Researcher: The target is a protein from the Pseudomonas prophage PssSM-03, possibly a single domain of it. Its sequence is: MSKPFDMELFLTSVLTGSYATRQRHLRQAKVIQTAIAERWQRETPWVWQRKHVAWFLDHRLRERSDATRYYYRLTVELLVRRLEKTWFFKCQAKI

The starting minibinder is: SEEEKEELKQEVIYKMLDIGGERMFEKFYEALEKGLSEDEFMEIIEKIVEKLKKELAEEFKKAGMDPEKVFKKFYKDDIKDLREEFREELKALQ

Here is the predicted structure of the unmutated complex.
Amino acid sequence: MSKPFDMELFLTSVLTGSYATRQRHLRQAKVIQTAIAERWQRETPWVWQRKHVAWFLDHRLRERSDATRYYYRLTVELLVRRLEKTWFFKCQAKI
Amino acid sequence: SEEEKEELKQEVIYKMLDIGGERMFEKFYEALEKGLSEDEFMEIIEKIVEKLKKELAEEFKKAGMDPEKVFKKFYKDDIKDLREEFREELKALQ
């Protein structure tokens, strides 16, 4: 077990669904954590601001498929719920 | 109304993404457990996409959407992203 921060323990109360769904959320949450730490030097979710997460969704993922961005947004919703924040990120499906 | 038509399109798109995501990631972890190659995994993903197009064909028609254009827009390059994620998980198991 990593000593600095345990993302799985952090998300335990909000992870639901099938095994595969929970593992996807955990993997994606770790990707988000690493990206924010690299860009903003904010090492754990407890010190994130809305702008850090918005940067990830809008800029870090800008070249990814619409499906990939949607799935990461679902993981962000879990992280925000665990943080007990009211951050809103507009979800738009466009044709 | 125009708002009702847009809402119907959004509903079909989100249904596509929710069903597709569940199936693709279920197979993602099954393929890892079975030790499949990246190519074998991507063959499974392509079959999921084609089957889902057929399953949702009536809903796309009712919403006035072309399934080929919708899948291309939302899953364009997604095979590349998903393949890279699969490769990374294989490395983590080894």
């Amino acid at each position: 077990m990593s000593k600095p921060f345990d993302m799985e323990l952090f998300l335990t109360s909000v992870l639901t669904g099938s095994y595969a769904t929970r593992q996807r959320h955990l993997r994606q949450a770790k990707v988000i954590q690493t990206a924010i730490a690299e860009r903003w030097q904010r090492e754990t979710p407890w010190v994130w601001q809305r702008k850090h997460v918005a940067w990830f969704l809008d800029h870090r993922l800008r070249e990814r498929s619409d499906a990939t961005r949607y799935y990461y947004r679902l993981t962000v919703e879990l992280l925000v719920r665990r943080l007990e924040k009211t951050w809103f990120f507009k979800c738009q499906a466009k044709i | 109304s125009e708002e009702e038509k847009e809402e119907l399109k959004q509903e079909v798109i989100y249904k596509m993404l929710d069903i597709g995501g569940e199936r693709m990631f279920e197979k993602f972890y099954e393929a890892l457990e079975k030790g499949l190659s990246e190519d074998e995994f991507m063959e499974i993903i392509e079959k999921i996409v084609e089957k889902l197009k057929k399953e949702l064909a009536e809903e796309f028609k009712k919403a006035g959407m072309d399934p080929e254009k919708v899948f291309k827009k939302f899953y364009k390059d997604d095979i590349k992203d998903l393949r890279e994620e699969f490769r990374e998980e294989l490395k983590a198991l080894q």

What is the site like?

Modeller: It combines helices and loops. The target offers arginines at R24, R27 and R64, hydroxyls at S65 and T68, and packing surfaces at A67, Y70, Y71, A93 and I95. The binder approaches mainly with helices 1 and 3. All structures and outcomes here are computed, not measured. Each mutant is made from, and compared with, the best design so far, the incumbent.

Researcher: Should F25W/E85D bind worse than the starting design?

Modeller: No, it is predicted to bind far better, and becomes the incumbent. In helix 1, F25 lies against target R24, while the larger tryptophan also covers R27. In helix 3, D85 keeps the salt bridge to target R27, binder E88 adds another, and binder D81 gains a hydrogen bond to the backbone of target S65. A broad ring plausibly suits the arginines, though the two replacements aren't separated here.

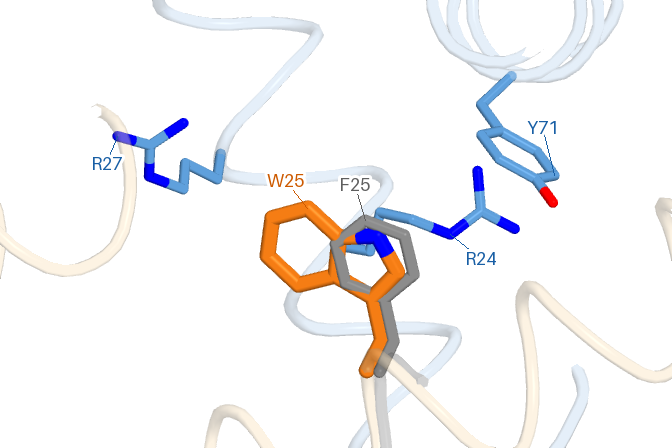
F25W beside target R24, R27 and Y71, with the old side chain gray, the new one orange and target residues blue. These views use one predicted model apiece and draw its polar contacts as dashes; the text counts only contacts that most of the models share.

Researcher: My colleague thinks L17D/W25S binds more poorly. Is that true?

Modeller: Yes, predicted binding is far poorer. In helix 1 of the incumbent, L17 nestles against target A67, Y70 and Y71. The mutant has no reliable placement, so I can only infer that burying a charge there, removing the ring at 25, or both are costly.

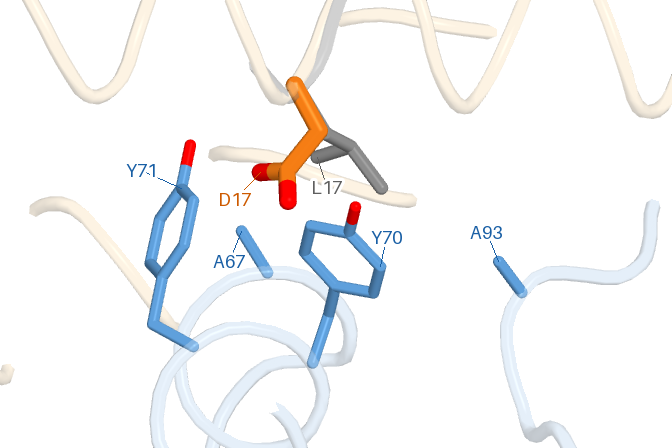
L17D laid onto the earlier design's pose, near target A67, Y70, Y71 and A93.

Researcher: Tell me whether D77K affects binding.

Modeller: It seems to: predicted binding improves, and K77 is carried forward. In helix 3, aspartate only grazes target S65, whereas lysine rests against it. The longer reach may help, even though binder K73 loses its salt bridge to target D66.

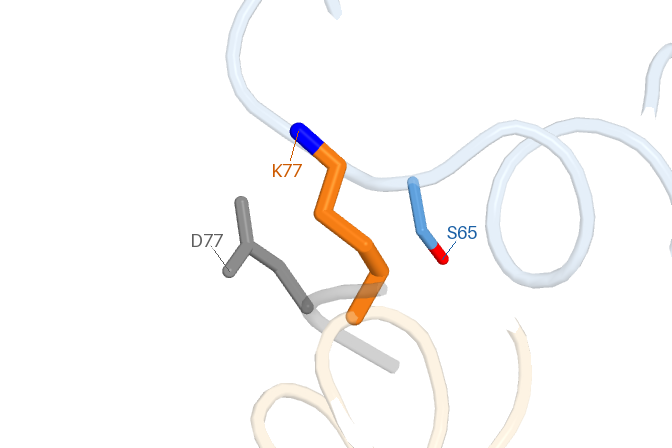
D77K beside target S65.

Researcher: Should we expect G21A/W25Y/D78H to bind worse?

Modeller: No, it is predicted to bind about the same, so the incumbent stays. Binder A21 presses on target Y71, which glycine only brushed. H78, in helix 3, keeps the contact with target A67, adds Y71 and shifts its hydrogen bond from S65 to T68. Binder Y25, however, gives up target R27. Gains and losses may cancel.

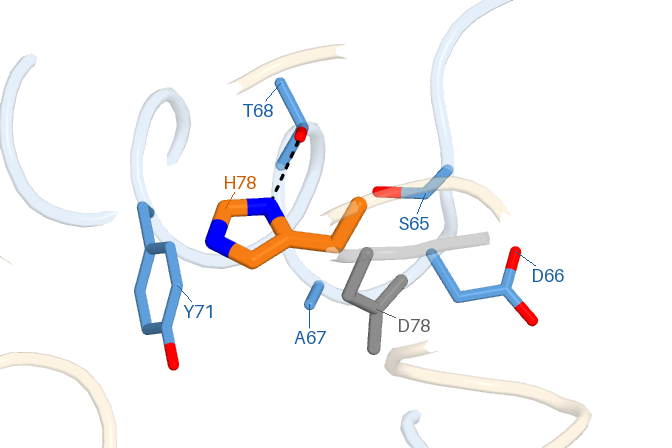
D78H among target S65, A67, T68 and Y71.

Researcher: Is my colleague right that L17R/K77D binds more poorly?

Modeller: Yes, far more poorly in the prediction, with no dependable pose. K77D gives up the packing against target S65, but only restores a residue that earlier designs tolerated. Suspicion therefore falls on L17R, which puts a long, charged side chain where leucine met the target's tyrosines.

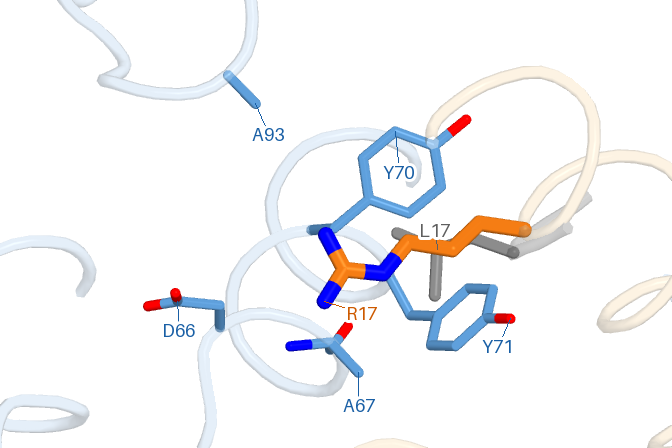
L17R near target A67, Y70 and Y71.

Researcher: Does L17G/D78E affect binding?

Modeller: It seems to: modelled binding weakens greatly. Glycine removes the side chain that met target A67, Y70 and Y71, and may loosen helix 1. Glutamate lengthens the acid that bonded to target S65. Without a trustworthy pose, the explanation stays tentative, and either replacement could contribute.

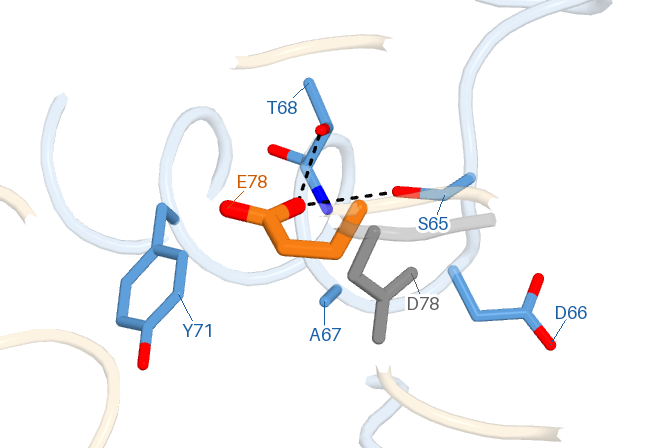
D78E near target S65, A67, T68 and Y71.

Researcher: Should G21A/D78H bind worse than the incumbent?

Modeller: No, it is expected to bind better, and takes over. Binder A21 and H78 again close around target Y71, and H78 hydrogen-bonds to target T68. Salt bridges also form from binder K73 to target D66 and binder E84 to target R64. This mutant differs from G21A/W25Y/D78H only at 25, so tryptophan outperforms tyrosine there, probably by spanning both arginines.

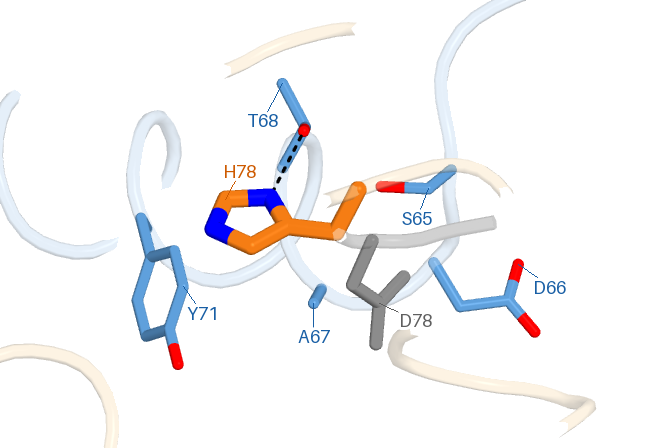
D78H with target S65, D66, A67, T68 and Y71.

Researcher: My colleague expects poorer binding from Y14L/L17E/G20A. Do you agree?

Modeller: Yes, the prediction is far poorer, and the pose is uncertain. In the incumbent's helix 1, Y14 leans on target Y70 and A93, while G20 hardly reaches target Y71. Every mutant lacking binder L17 has fared badly, which suggests a need for its nonpolar bulk, but each carried other replacements too.

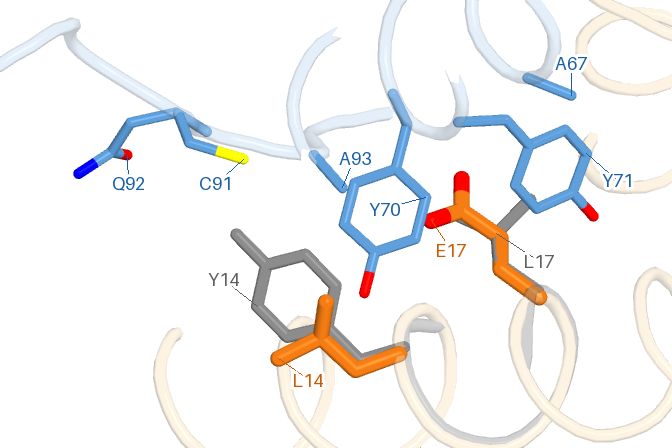
L17E and Y14L laid onto the earlier design's pose, near target A67, Y70, Y71 and A93.

Researcher: Tell me whether A21F changes binding.

Modeller: It appears to: predicted binding weakens. Alanine touches only target Y71, while phenylalanine reaches A67, Y70 and Y71. But binder L17 then loses its packing against target A67 and Y71, along with its backbone hydrogen bond to Y71. The ring seems to crowd out a well-placed neighbour.

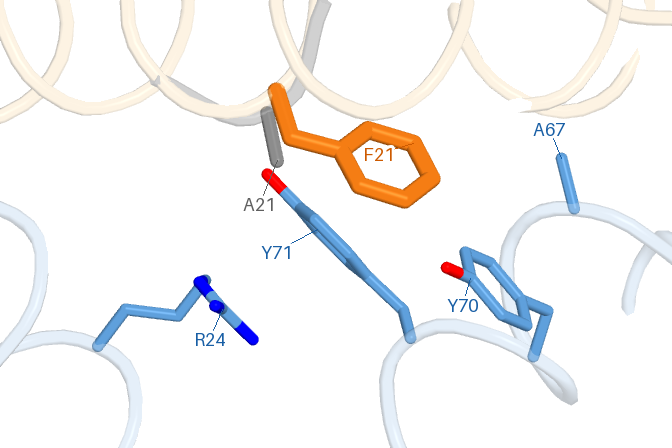
A21F among target R24, A67, Y70 and Y71.

Researcher: Would D18S/A21G/H78S bind worse?

Modeller: Yes, it is predicted to be worse than the incumbent. Binder S18 loses the hydrogen bond to target Y70, and G21 exchanges packing against target Y71 for a backbone hydrogen bond. Binder S78 merely skims target S65, A67 and T68. All three side chains shrink and may no longer fill the interface, though none can be singled out.

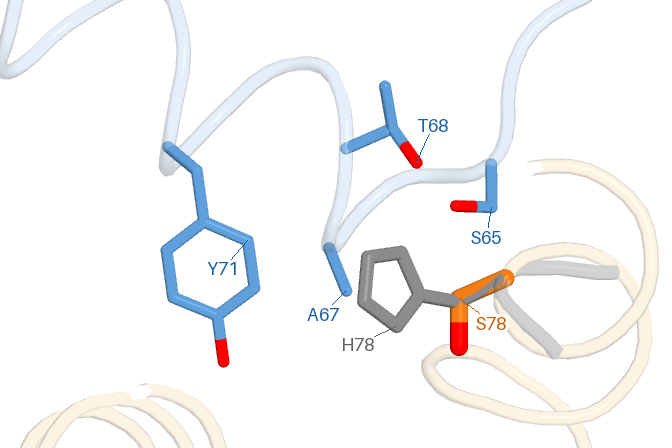
H78S beside target S65, A67, T68 and Y71.

Researcher: Is it true, as my colleague suspects, that Y75F binds more poorly?

Modeller: No, computed binding is comparable, and the incumbent keeps Y75. Either ring, projecting from helix 3, sits against target A67. Phenylalanine lacks the hydrogen bond to target Y71, so that bond apparently adds little.

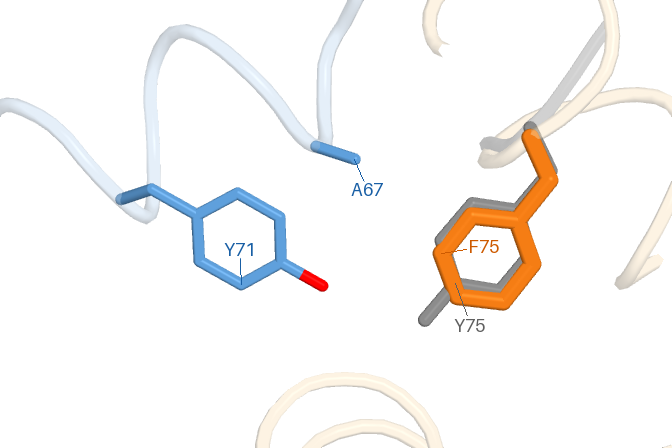
Y75F beside target A67 and Y71.

Researcher: Does W25Q make a difference?

Modeller: It seems to: predicted binding drops sharply. Glutamine still touches target R24, adds target A20 and hydrogen-bonds to R27, but the ring lying across both arginines is gone. Binder E84 also loses its salt bridge to target R64. A hydrogen bond appears to be a poor substitute for that broad aromatic face.

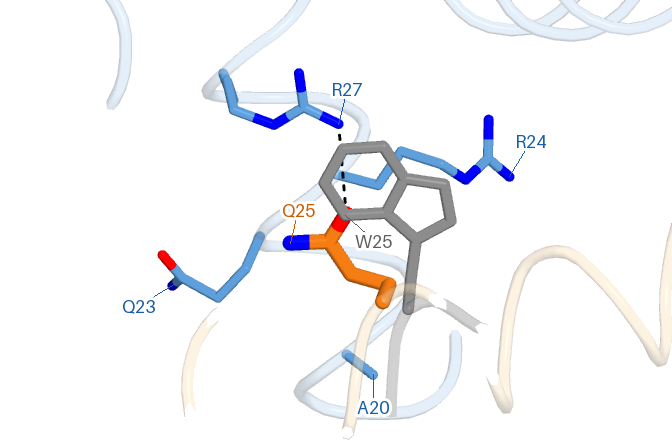
W25Q among target A20, Q23, R24 and R27.

Researcher: Should G20A/F71M/K77N bind worse than the incumbent?

Modeller: No, it is predicted to bind better, and all three replacements are kept. Binder K77 touched target S65 and bonded to the backbone of target E63, whereas N77 bonds to the backbone of target I95. Binder H78 gains contacts with target S65 and T68, though the salt bridge from binder K73 to target D66 goes. Binder position 20 still scarcely meets the target, and 71 has no stable contact before or after. The new hold on I95 may help, but the contacts don't reveal what the other replacements contribute.

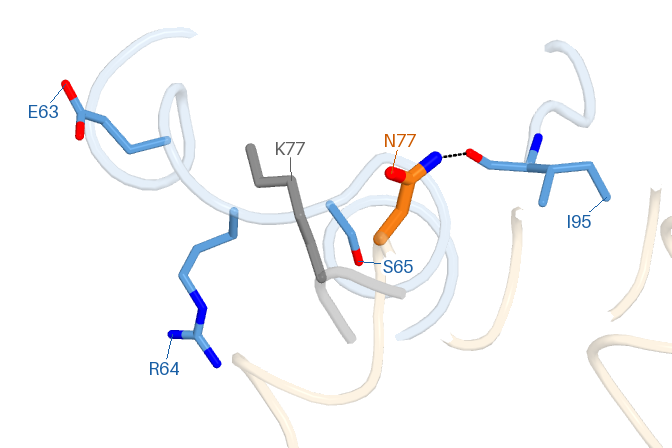
K77N with target E63, R64, S65 and I95.

Researcher: My colleague thinks F74Q binds more poorly. Does it?

Modeller: Yes, the prediction agrees. In helix 3, F74 lies against target A67 and I95, which glutamine only brushes. Binder V70 and N77 lose their hold on I95 too, suggesting that the nonpolar ring helps seat the target's tail.

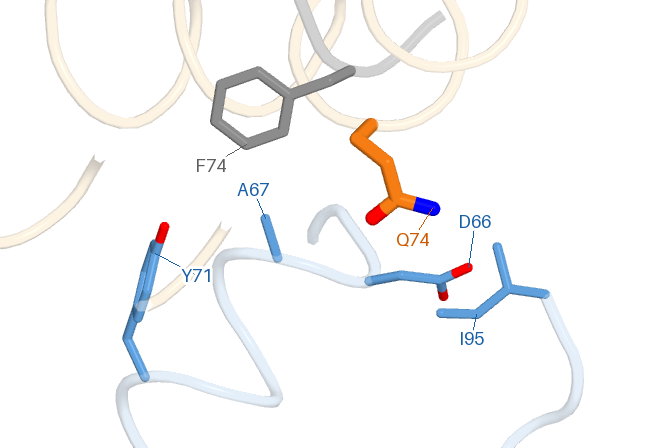
F74Q near target D66, A67, Y71 and I95.

Researcher: Tell me whether I13E/D81Q/E89A affects binding.

Modeller: It seems to: computed binding is far weaker, with no credible pose. I13E puts a charge where isoleucine met target A93 and I95, while D81Q and E89A remove the charges paired with target R64 and R27. Any of these could be responsible.

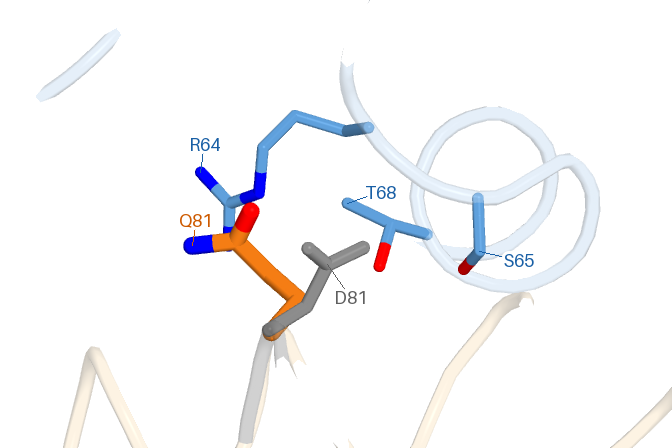
D81Q laid onto the earlier design's pose, near target R64, S65 and T68.

Researcher: Should A21Y/F74V/D81Y bind worse?

Modeller: Yes, it is predicted to be far worse, and cannot be placed reliably. Binder Y21 may crowd L17 as phenylalanine seemed to, and V74 lacks the ring that met target A67 and I95. Binder Y81 replaces a compact acid that engaged target R64, S65 and T68. Their separate effects are unknown.

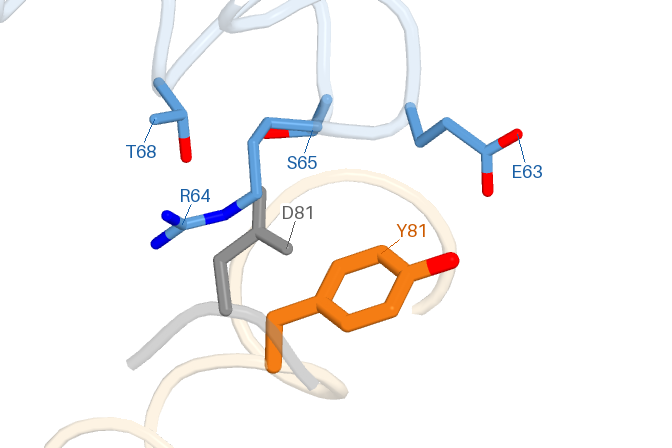
D81Y laid onto the earlier design's pose, near target E63, R64, S65 and T68.

Researcher: Which design comes out best overall?

Modeller: The one carrying G20A/G21A/F25W/F71M/D77N/D78H/E85D relative to the start. It is predicted to bind far better than the starting design, with a confidently modelled interface. Its sequence is: SEEEKEELKQEVIYKMLDIAAERMWEKFYEALEKGLSEDEFMEIIEKIVEKLKKELAEEFKKAGMDPEKVMKKFYKNHIKDLREDFREELKALQ

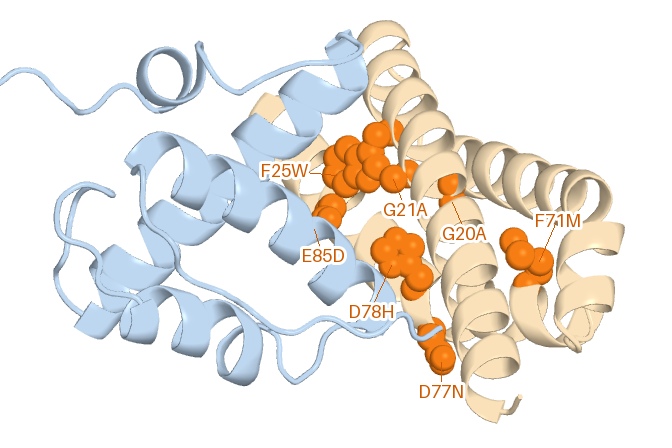
The whole final complex, with the target pale blue, the binder pale orange and side chains that differ from the start as orange spheres.

Researcher: What does this target want from a binder?

Modeller: On helix 1, the predictions favor tryptophan at 25 across target R24 and R27, with leucine at 17 and a small alanine at 21 sharing the surface around target Y70 and Y71. Binder I13, Y14 and D18 extend the interface over target Y70, A93 and I95.

On helix 3, they favor phenylalanine at 74 against target A67 and I95, histidine at 78 reaching target T68 and Y71, and perhaps asparagine at 77 for the backbone of target I95. Acids at 81, 85, 88 and 89 complement target R64 and R27, while 75 accepts either tyrosine or phenylalanine. Single replacements support binder A21, W25 and F74; the case for the others rests mostly on combined replacements or contacts alone.

The predictions argue against a bulky ring at 21 and against trading the rings at 25 or 74 for glutamine. Less directly, they argue against charge at 13 or 17, glycine at 17, and removing the acids that face the target's arginines.